The starting design was an antibody Fv modelled against the UPF0235 protein H0W84_05565 from Bacteroidota. All structures here were computed, and every effect was a model's judgement of the interface rather than a measurement.

Target sequence: MKRLDKNTMIPLIVKIKPGAFKDEISVDAEENWIIKIKGKSIDGEANIYLIKFLATEFDLRKSDIVLEKGLTSRFKKINVNIDQARFEKLVEKYKK

Starting design: VH: QVQLVQSGAEVKKPGSSVKVSCKASGGSSSIYIISWVRQAPGQGLEWMGGIFTMLGATNYAQKFQGRVTITADESTSTAYMELSSLRSEDTAVYYCARFSLGVYPEIDIWGQGTMVTVSS VL: DIQMTQSPSTLSASVGDRVTITCRASRDILNELAWYQQKPGKAPKLLIYLASSLQSGVPSRFSGSGSGTEFTLTISSLQPDDFATYYCQQSYDILLLTFGGGTKVEIK

Folding the sequences together gives this model.
Amino acid sequence: MKRLDKNTMIPLIVKIKPGAFKDEISVDAEENWIIKIKGKSIDGEANIYLIKFLATEFDLRKSDIVLEKGLTSRFKKINVNIDQARFEKLVEKYKK
Amino acid sequence: QVQLVQSGAEVKKPGSSVKVSCKASGGSSSIYIISWVRQAPGQGLEWMGGIFTMLGATNYAQKFQGRVTITADESTSTAYMELSSLRSEDTAVYYCARFSLGVYPEIDIWGQGTMVTVSS
Amino acid sequence: DIQMTQSPSTLSASVGDRVTITCRASRDILNELAWYQQKPGKAPKLLIYLASSLQSGVPSRFSGSGSGTEFTLTISSLQPDDFATYYCQQSYDILLLTFGGGTKVEIK
Repeated sequence: MKRLDKNTMIPLIVKIKPGAFKDEISVDAEENWIIKIKGKSIDGEANIYLIKFLATEFDLRKSDIVLEKGLTSRFKKINVNIDQARFEKLVEKYKK
Repeated sequence: QVQLVQSGAEVKKPGSSVKVSCKASGGSSSIYIISWVRQAPGQGLEWMGGIFTMLGATNYAQKFQGRVTITADESTSTAYMELSSLRSEDTAVYYCARFSLGVYPEIDIWGQGTMVTVSS
Repeated sequence: DIQMTQSPSTLSASVGDRVTITCRASRDILNELAWYQQKPGKAPKLLIYLASSLQSGVPSRFSGSGSGTEFTLTISSLQPDDFATYYCQQSYDILLLTFGGGTKVEIK
């Protein structure tokens, strides 16, 4: 059912923490998305890596994840093609 | 039940400056944007600028570039908007508004508004 | 800057009428558009976010549609409480928000 409305995009602002011990997604108590990645790069290759990581974690296609130009190197705006019910389950999955 | 509380009404002379405060009660460490929006009598909403809290990044509408300065003090959860070189057409209600960047990004909270009157 | 063009600027209607307000963006903003209601002397109130999502506590007679560059707000059956001014606002560029010029809905 997630293909019924292809113009339904959920915008996220995610905080990127490079140089982490492992790749990890979390949502804090104030609903901020925090994404730890093992590599130190925060450029275009890191963006490709981020899209692949998010697609795998969210069980979506890479084309369902659209990375907008970053606010800064550590904060990215990402649009996700996902229905709201599925997205709410993801939020609960990653809440710490 | 976060609220945005703004400083009181001000009467100013042309050529002076005004600084309006916007304090978030209820405290929050989440990342958000405080926007400043004004509305002259009988007119529409006009975005002046905003600040991405915790980063200090600001941006201003072109019309106000050079006259507006937006700052934030995270220790007091207070944002400020300063408008300089005031003119009579700057008479307006000035609102602060929070744009939440969480899982449902939206402007979810407006301040009560601050009337600024510029008259000689 | 993303310019938001709202029409009409003023609309006269009777209780029970279906009201449609249009907002056009100068570029593709996906679904990142909100609708606000404002009554005199009050701060704006969020009605709809992400083009079509109804804010909690907002009556179901309000609906939003559109994506890309064209968006509409519809009030299916106008009520006395709905005489107000309505604004669209894009949030695609979150550091450069812009509003439409507003639509005043008046009693006919």

Residues are numbered sequentially along each chain. The Fv lay across the target's strands and reached a neighbouring helix. Heavy CDR-H1 and CDR-H2 gathered around target F75, while CDR-H3 stretched from strand residues P11 and I13 to the helix bearing F87 and V91. The light chain ran from target N7, M9 and P11 across to E68, L71 and K77. Each mutant was built on and compared with the reference, meaning the best design up to that point.

## Mutant 1: heavy M54E+V103I

With heavy M54E+V103I present, the hold on the target was predicted to tighten. In CDR-H2, M54 had made no lasting contact, whereas E54 formed a salt bridge with target K15. In CDR-H3, I103 met the same target residues as the valine had: E31, F87 and V91. Heavy P105 also reached target I13, and heavy I31 lost its backbone hydrogen bond to target N32. The new charge pair was the likelier source of the gain, though this mutant could not separate the substitutions. Both entered the reference.

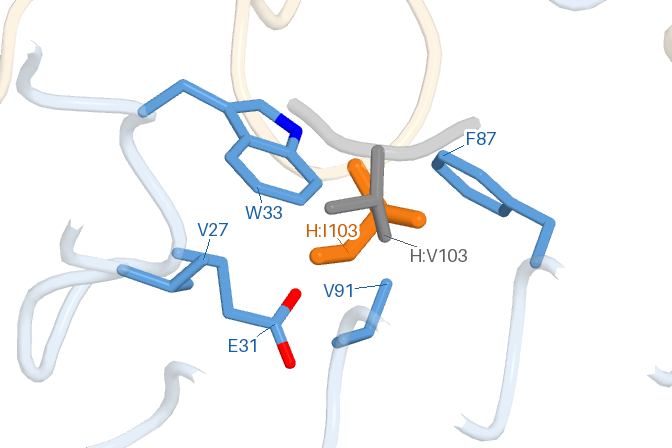
Heavy V103I near target E31, F87 and V91, with the old side chain in gray, the new one in orange and target residues in blue. In every panel, a dashed line is a polar contact in that particular model; the text follows the consensus of the predictions, so the two can differ.

## Mutant 2: light E32D

For the light E32D variant, predicted binding deteriorated. E32, in CDR-L1, had rested against target P11 and formed a salt bridge with K77. With aspartate, the model could not place the binder reliably, so there were no new contacts to interpret. Aspartate keeps the charge but is one methylene shorter, which suggested that reach mattered here. E32 stayed.

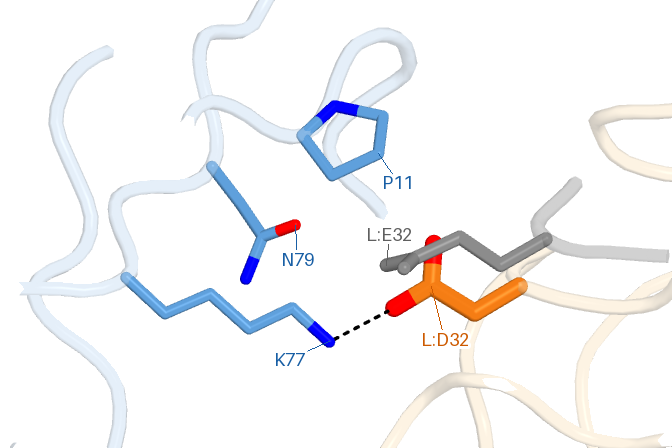
Light E32D with target P11, K77 and N79.

## Mutant 3: heavy P105I

As for heavy P105I, modelled binding improved. The CDR-H3 proline had touched target P11 and I13, and isoleucine kept both while adding L12. A branched hydrophobic side chain plausibly covered this nonpolar stretch of strand better than the compact ring. Heavy I31 also regained its hydrogen bond to target N32 and heavy I103 reached V27, although light L30 left M9. I105 was carried forward.

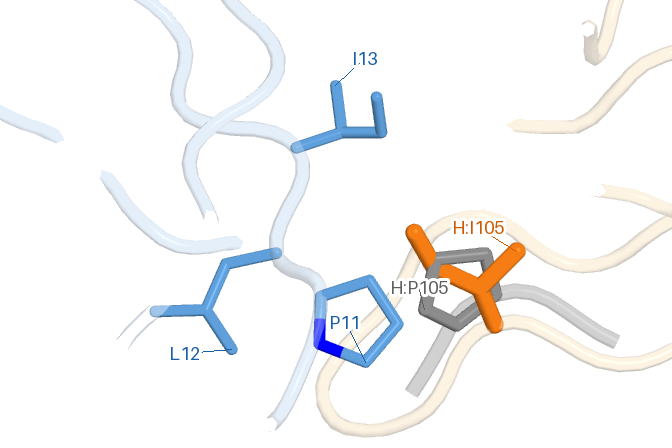
Heavy P105I with target P11, L12 and I13.

## Mutant 4: light Y92K

The predicted effect of light Y92K was to strengthen binding. In CDR-L3, the tyrosine had leaned against target E68 and hydrogen-bonded to it. Lysine made a salt bridge there instead and preserved the backbone hydrogen bond to target K77. This put its positive charge close to that of K77, but pairing with the glutamate apparently outweighed any repulsion. K92 joined the reference.

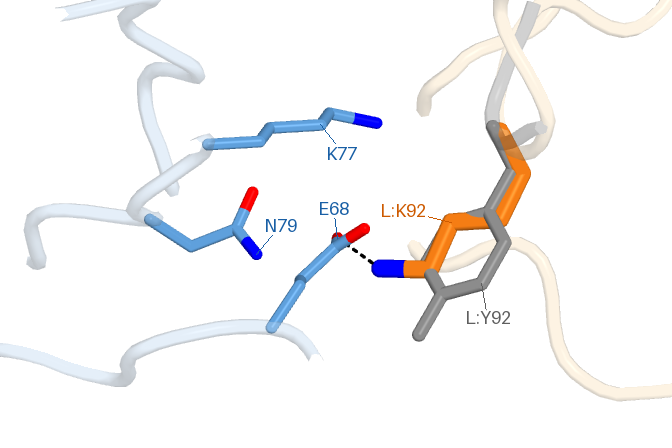
Light Y92K with target E68, K77 and N79.

## Mutant 5: light L50I

The computed verdict on light L50I was neutral. Leucine and isoleucine both lay against target P11 from CDR-L2, so this contact seemed to accept either branching pattern. Light L30 picked up target N79 and light S53 formed a hydrogen bond to Q84, without a clear net benefit. L50 was retained.

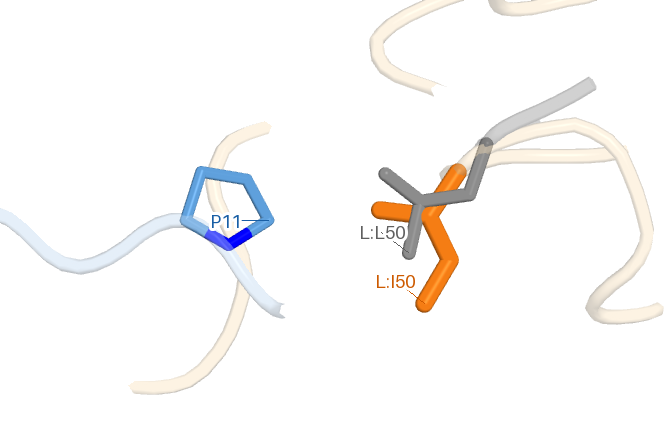
Light L50I with target P11.

## Mutant 6: heavy L55F

Once heavy L55F was introduced, the predicted hold loosened. The CDR-H2 leucine had sat against target T72 and F75, but phenylalanine met R74 instead and the binder shifted. Heavy I31 lost its contacts with target N32 and F75, and new ones, including heavy I33 against target I13, evidently did not compensate. The rigid ring may have fitted poorly where the leucine had been. The reference was unchanged.

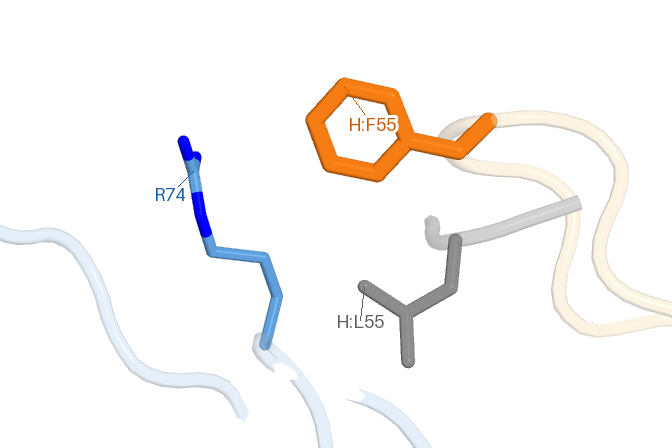
Heavy L55F with target R74, the old binder laid onto the new pose.

## Mutant 7: heavy I103V

For the heavy I103V reversion, binding probably stayed about the same. Valine gave up target V27 but still met E31, F87 and V91, and it kept the backbone-to-backbone hydrogen bond with E31. Either beta-branched residue therefore seemed adequate. This pointed toward heavy M54E as the useful part of mutant 1, although the background had changed since then. I103 remained.

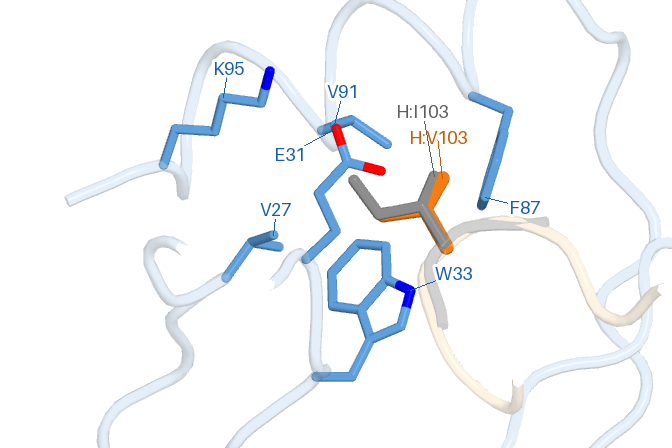
Heavy I103V with target V27, E31, F87 and V91 among the surrounding residues.

## Mutant 8: heavy L55Y

In the case of heavy L55Y, predicted binding suffered. Tyrosine kept the leucine's contacts with target T72 and F75, so its own contacts did not explain the decline. Elsewhere, heavy I31 lost its hydrogen bond to target N32, while light S91 gained a backbone hydrogen bond to K77. Taken with L55F, this suggested that an aromatic ring here disturbed the neighbouring CDR-H1. L55 was kept.

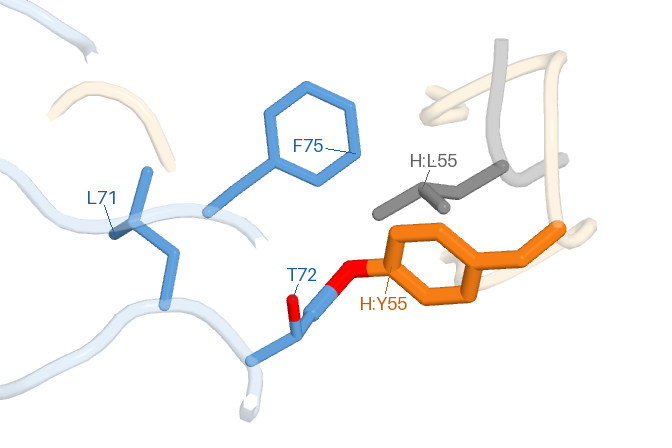
Heavy L55Y with target L71, T72 and F75.

## Mutant 9: light K92N+I94R

What light K92N+I94R did in the model was weaken binding severely. N92 only grazed target K77, giving up both the backbone hydrogen bond and the salt bridge to E68. R94 still met target L71 but lacked the isoleucine's contact with I13. The binder shifted, with heavy L101 making new contacts and heavy I31 leaving target N32. Removing a charge pair and placing a charge beside hydrophobic residues could each have been costly, and their shares were unresolved. Neither substitution was kept.

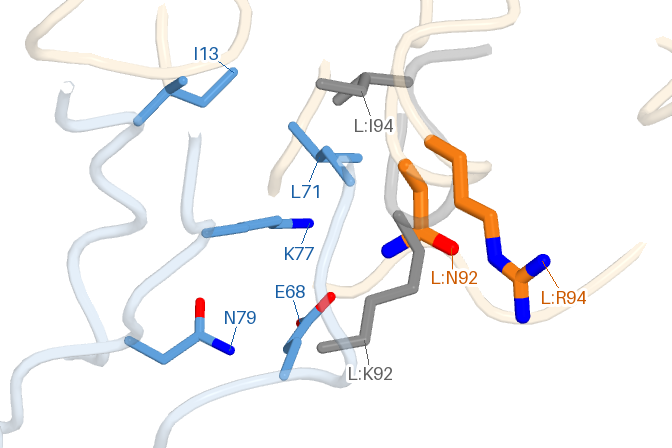
Light K92N+I94R with target I13, E68, L71, K77 and N79.

## Mutant 10: heavy I103M + light D28Y

Heavy I103M + light D28Y came out as a predicted loss. M103 touched target I10 and F87 but abandoned V27, V91 and E31, including the backbone hydrogen bond. Light position 28, in CDR-L1, had no stable contact as either residue. Heavy R98 gained a salt bridge to target E30, while heavy I31 lost N32. The long, flexible methionine was the more obvious suspect, but it was not tested alone. The reference stood.

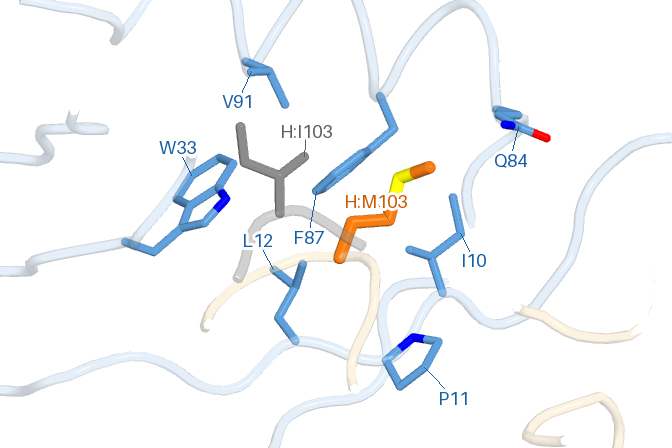
Heavy I103M with target I10, F87 and V91 among the surrounding residues.

## Mutant 11: heavy S30N+I103W

With heavy S30N+I103W in place, the hold was expected to loosen. In CDR-H1, S30 had brushed target E30, E31 and N32, and asparagine brushed only E30. W103 met target I10, Q84 and F87 and hydrogen-bonded to E31, but lost V27, V91 and the backbone pairing. The binder moved, and heavy Y32 replaced I31 against target N32 and F75. Tryptophan may have been too bulky, though the asparagine could also have contributed. Both were dropped.

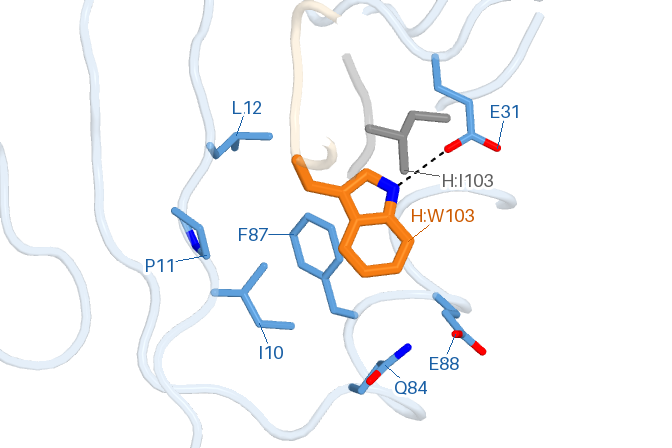
Heavy I103W with target I10, E31, Q84 and F87 among the surrounding residues.

## Mutant 12: light N31Q

For the light N31Q variant, binding probably improved. The CDR-L1 asparagine had hydrogen-bonded to the backbone of target M9. Glutamine preserved that bond and also lay against T8, so the extra methylene seemed to add contact while keeping the amide within reach. Light S53 gained a hydrogen bond to target Q84, but that had also appeared in the neutral mutant 5. Q31 entered the reference.

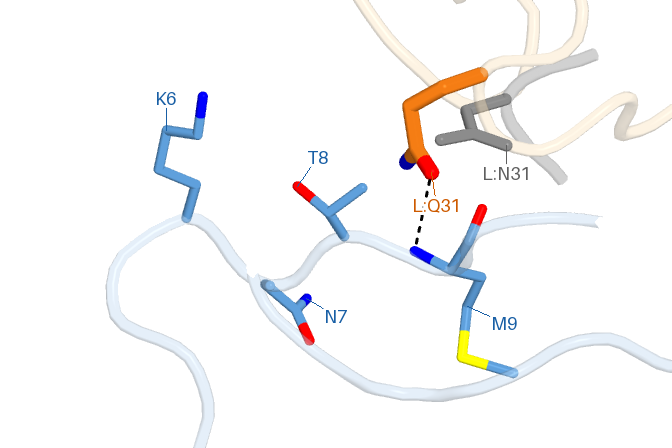
Light N31Q with target K6, N7, T8 and M9.

## Mutant 13: heavy S28N + light E32W

Under heavy S28N + light E32W, predicted binding suffered badly. Heavy S28, in CDR-H1, had only skimmed target E30. Light E32 had supplied the P11 contact and the K77 salt bridge, despite lying near the like charge of target E68. The mutant yielded no trustworthy binding arrangement. Tryptophan cannot form that salt bridge, and the earlier E32D result made it the likelier cause, without clearing S28N. Neither was adopted.

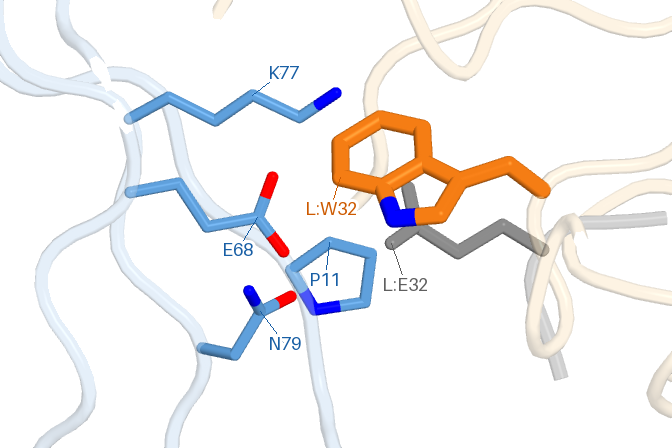
Light E32W with target P11, E68, K77 and N79.

## Mutant 14: heavy S28T

Heavy S28T left computed binding essentially as it was. The serine's faint contact with target E30 disappeared, and threonine found no consistent partner. That contact apparently contributed little, and S28 stayed.

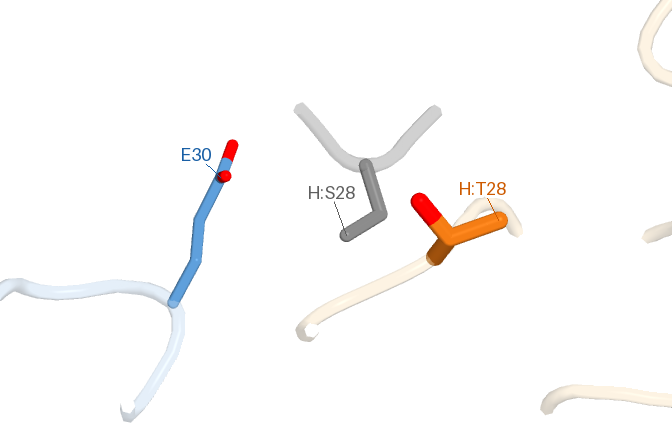
Heavy S28T with target E30.

## Mutant 15: heavy S30G+F99L

The verdict on heavy S30G+F99L was a predicted gain. S30 had been in marginal contact with target E30 and N32, whereas G30 made a backbone hydrogen bond to E30, and heavy S29 settled against the same residue. Position 99, in CDR-H3, had no persistent contact before or after. Heavy Y104 added contact with target E88, while heavy I105 lost L12 and light L50 lost P11. Glycine's flexibility may have let CDR-H1 approach more closely, but an indirect effect of F99L could not be excluded. Both were kept.

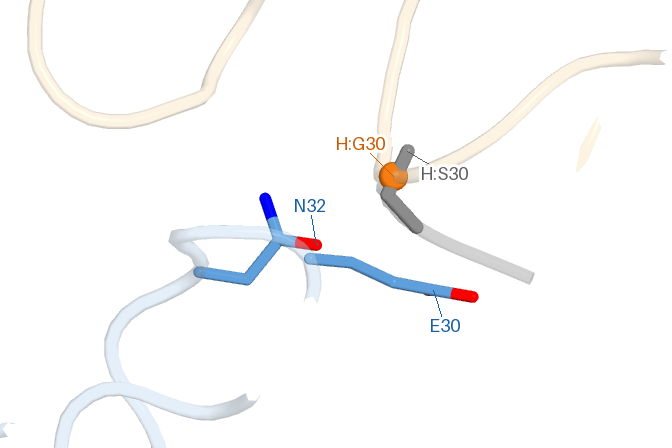
Heavy S30G with target E30 and N32.

## The final design

Mutant 15 was the best design overall, with a confidently modelled interface and predicted binding far better than at the start. It carried heavy S30G+M54E+F99L+V103I+P105I and light N31Q+Y92K.

Final design: VH: QVQLVQSGAEVKKPGSSVKVSCKASGGSSGIYIISWVRQAPGQGLEWMGGIFTELGATNYAQKFQGRVTITADESTSTAYMELSSLRSEDTAVYYCARLSLGIYIEIDIWGQGTMVTVSS VL: DIQMTQSPSTLSASVGDRVTITCRASRDILQELAWYQQKPGKAPKLLIYLASSLQSGVPSRFSGSGSGTEFTLTISSLQPDDFATYYCQQSKDILLLTFGGGTKVEIK

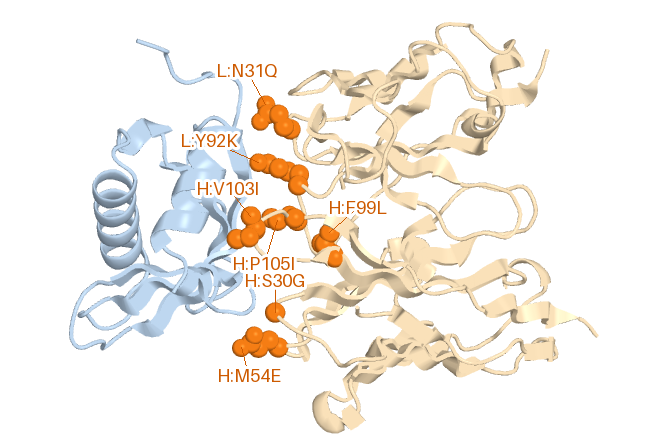
The final complex, with the target in pale blue, the binder in pale orange and side chains that differ from the start as orange spheres.

## What the target wanted

The predictions favored branched aliphatic side chains on the target's hydrophobic surfaces: isoleucine at heavy 105 over P11 and I13, isoleucine or valine at heavy 103 against F87 and V91, and leucine at heavy 55 beside F75. Around these, they favored complementary charges, with light E32 paired to target K77, light K92 to E68 and, on less direct evidence, heavy E54 to K15.

Glutamine at light 31 was preferred against target T8 and M9, and glycine at heavy 30 possibly helped near E30. Heavy I31 at target N32 and F75, heavy Y104 along the helix and light I94 at L71 also carried the final interface, though none was varied alone. Light 50 and heavy 28 tolerated conservative substitutions.

The predictions disfavored shortening light E32 and putting phenylalanine or tyrosine at heavy 55. On evidence from double mutants only, they also argued against methionine or tryptophan at heavy 103, tryptophan at light 32, and light K92N+I94R.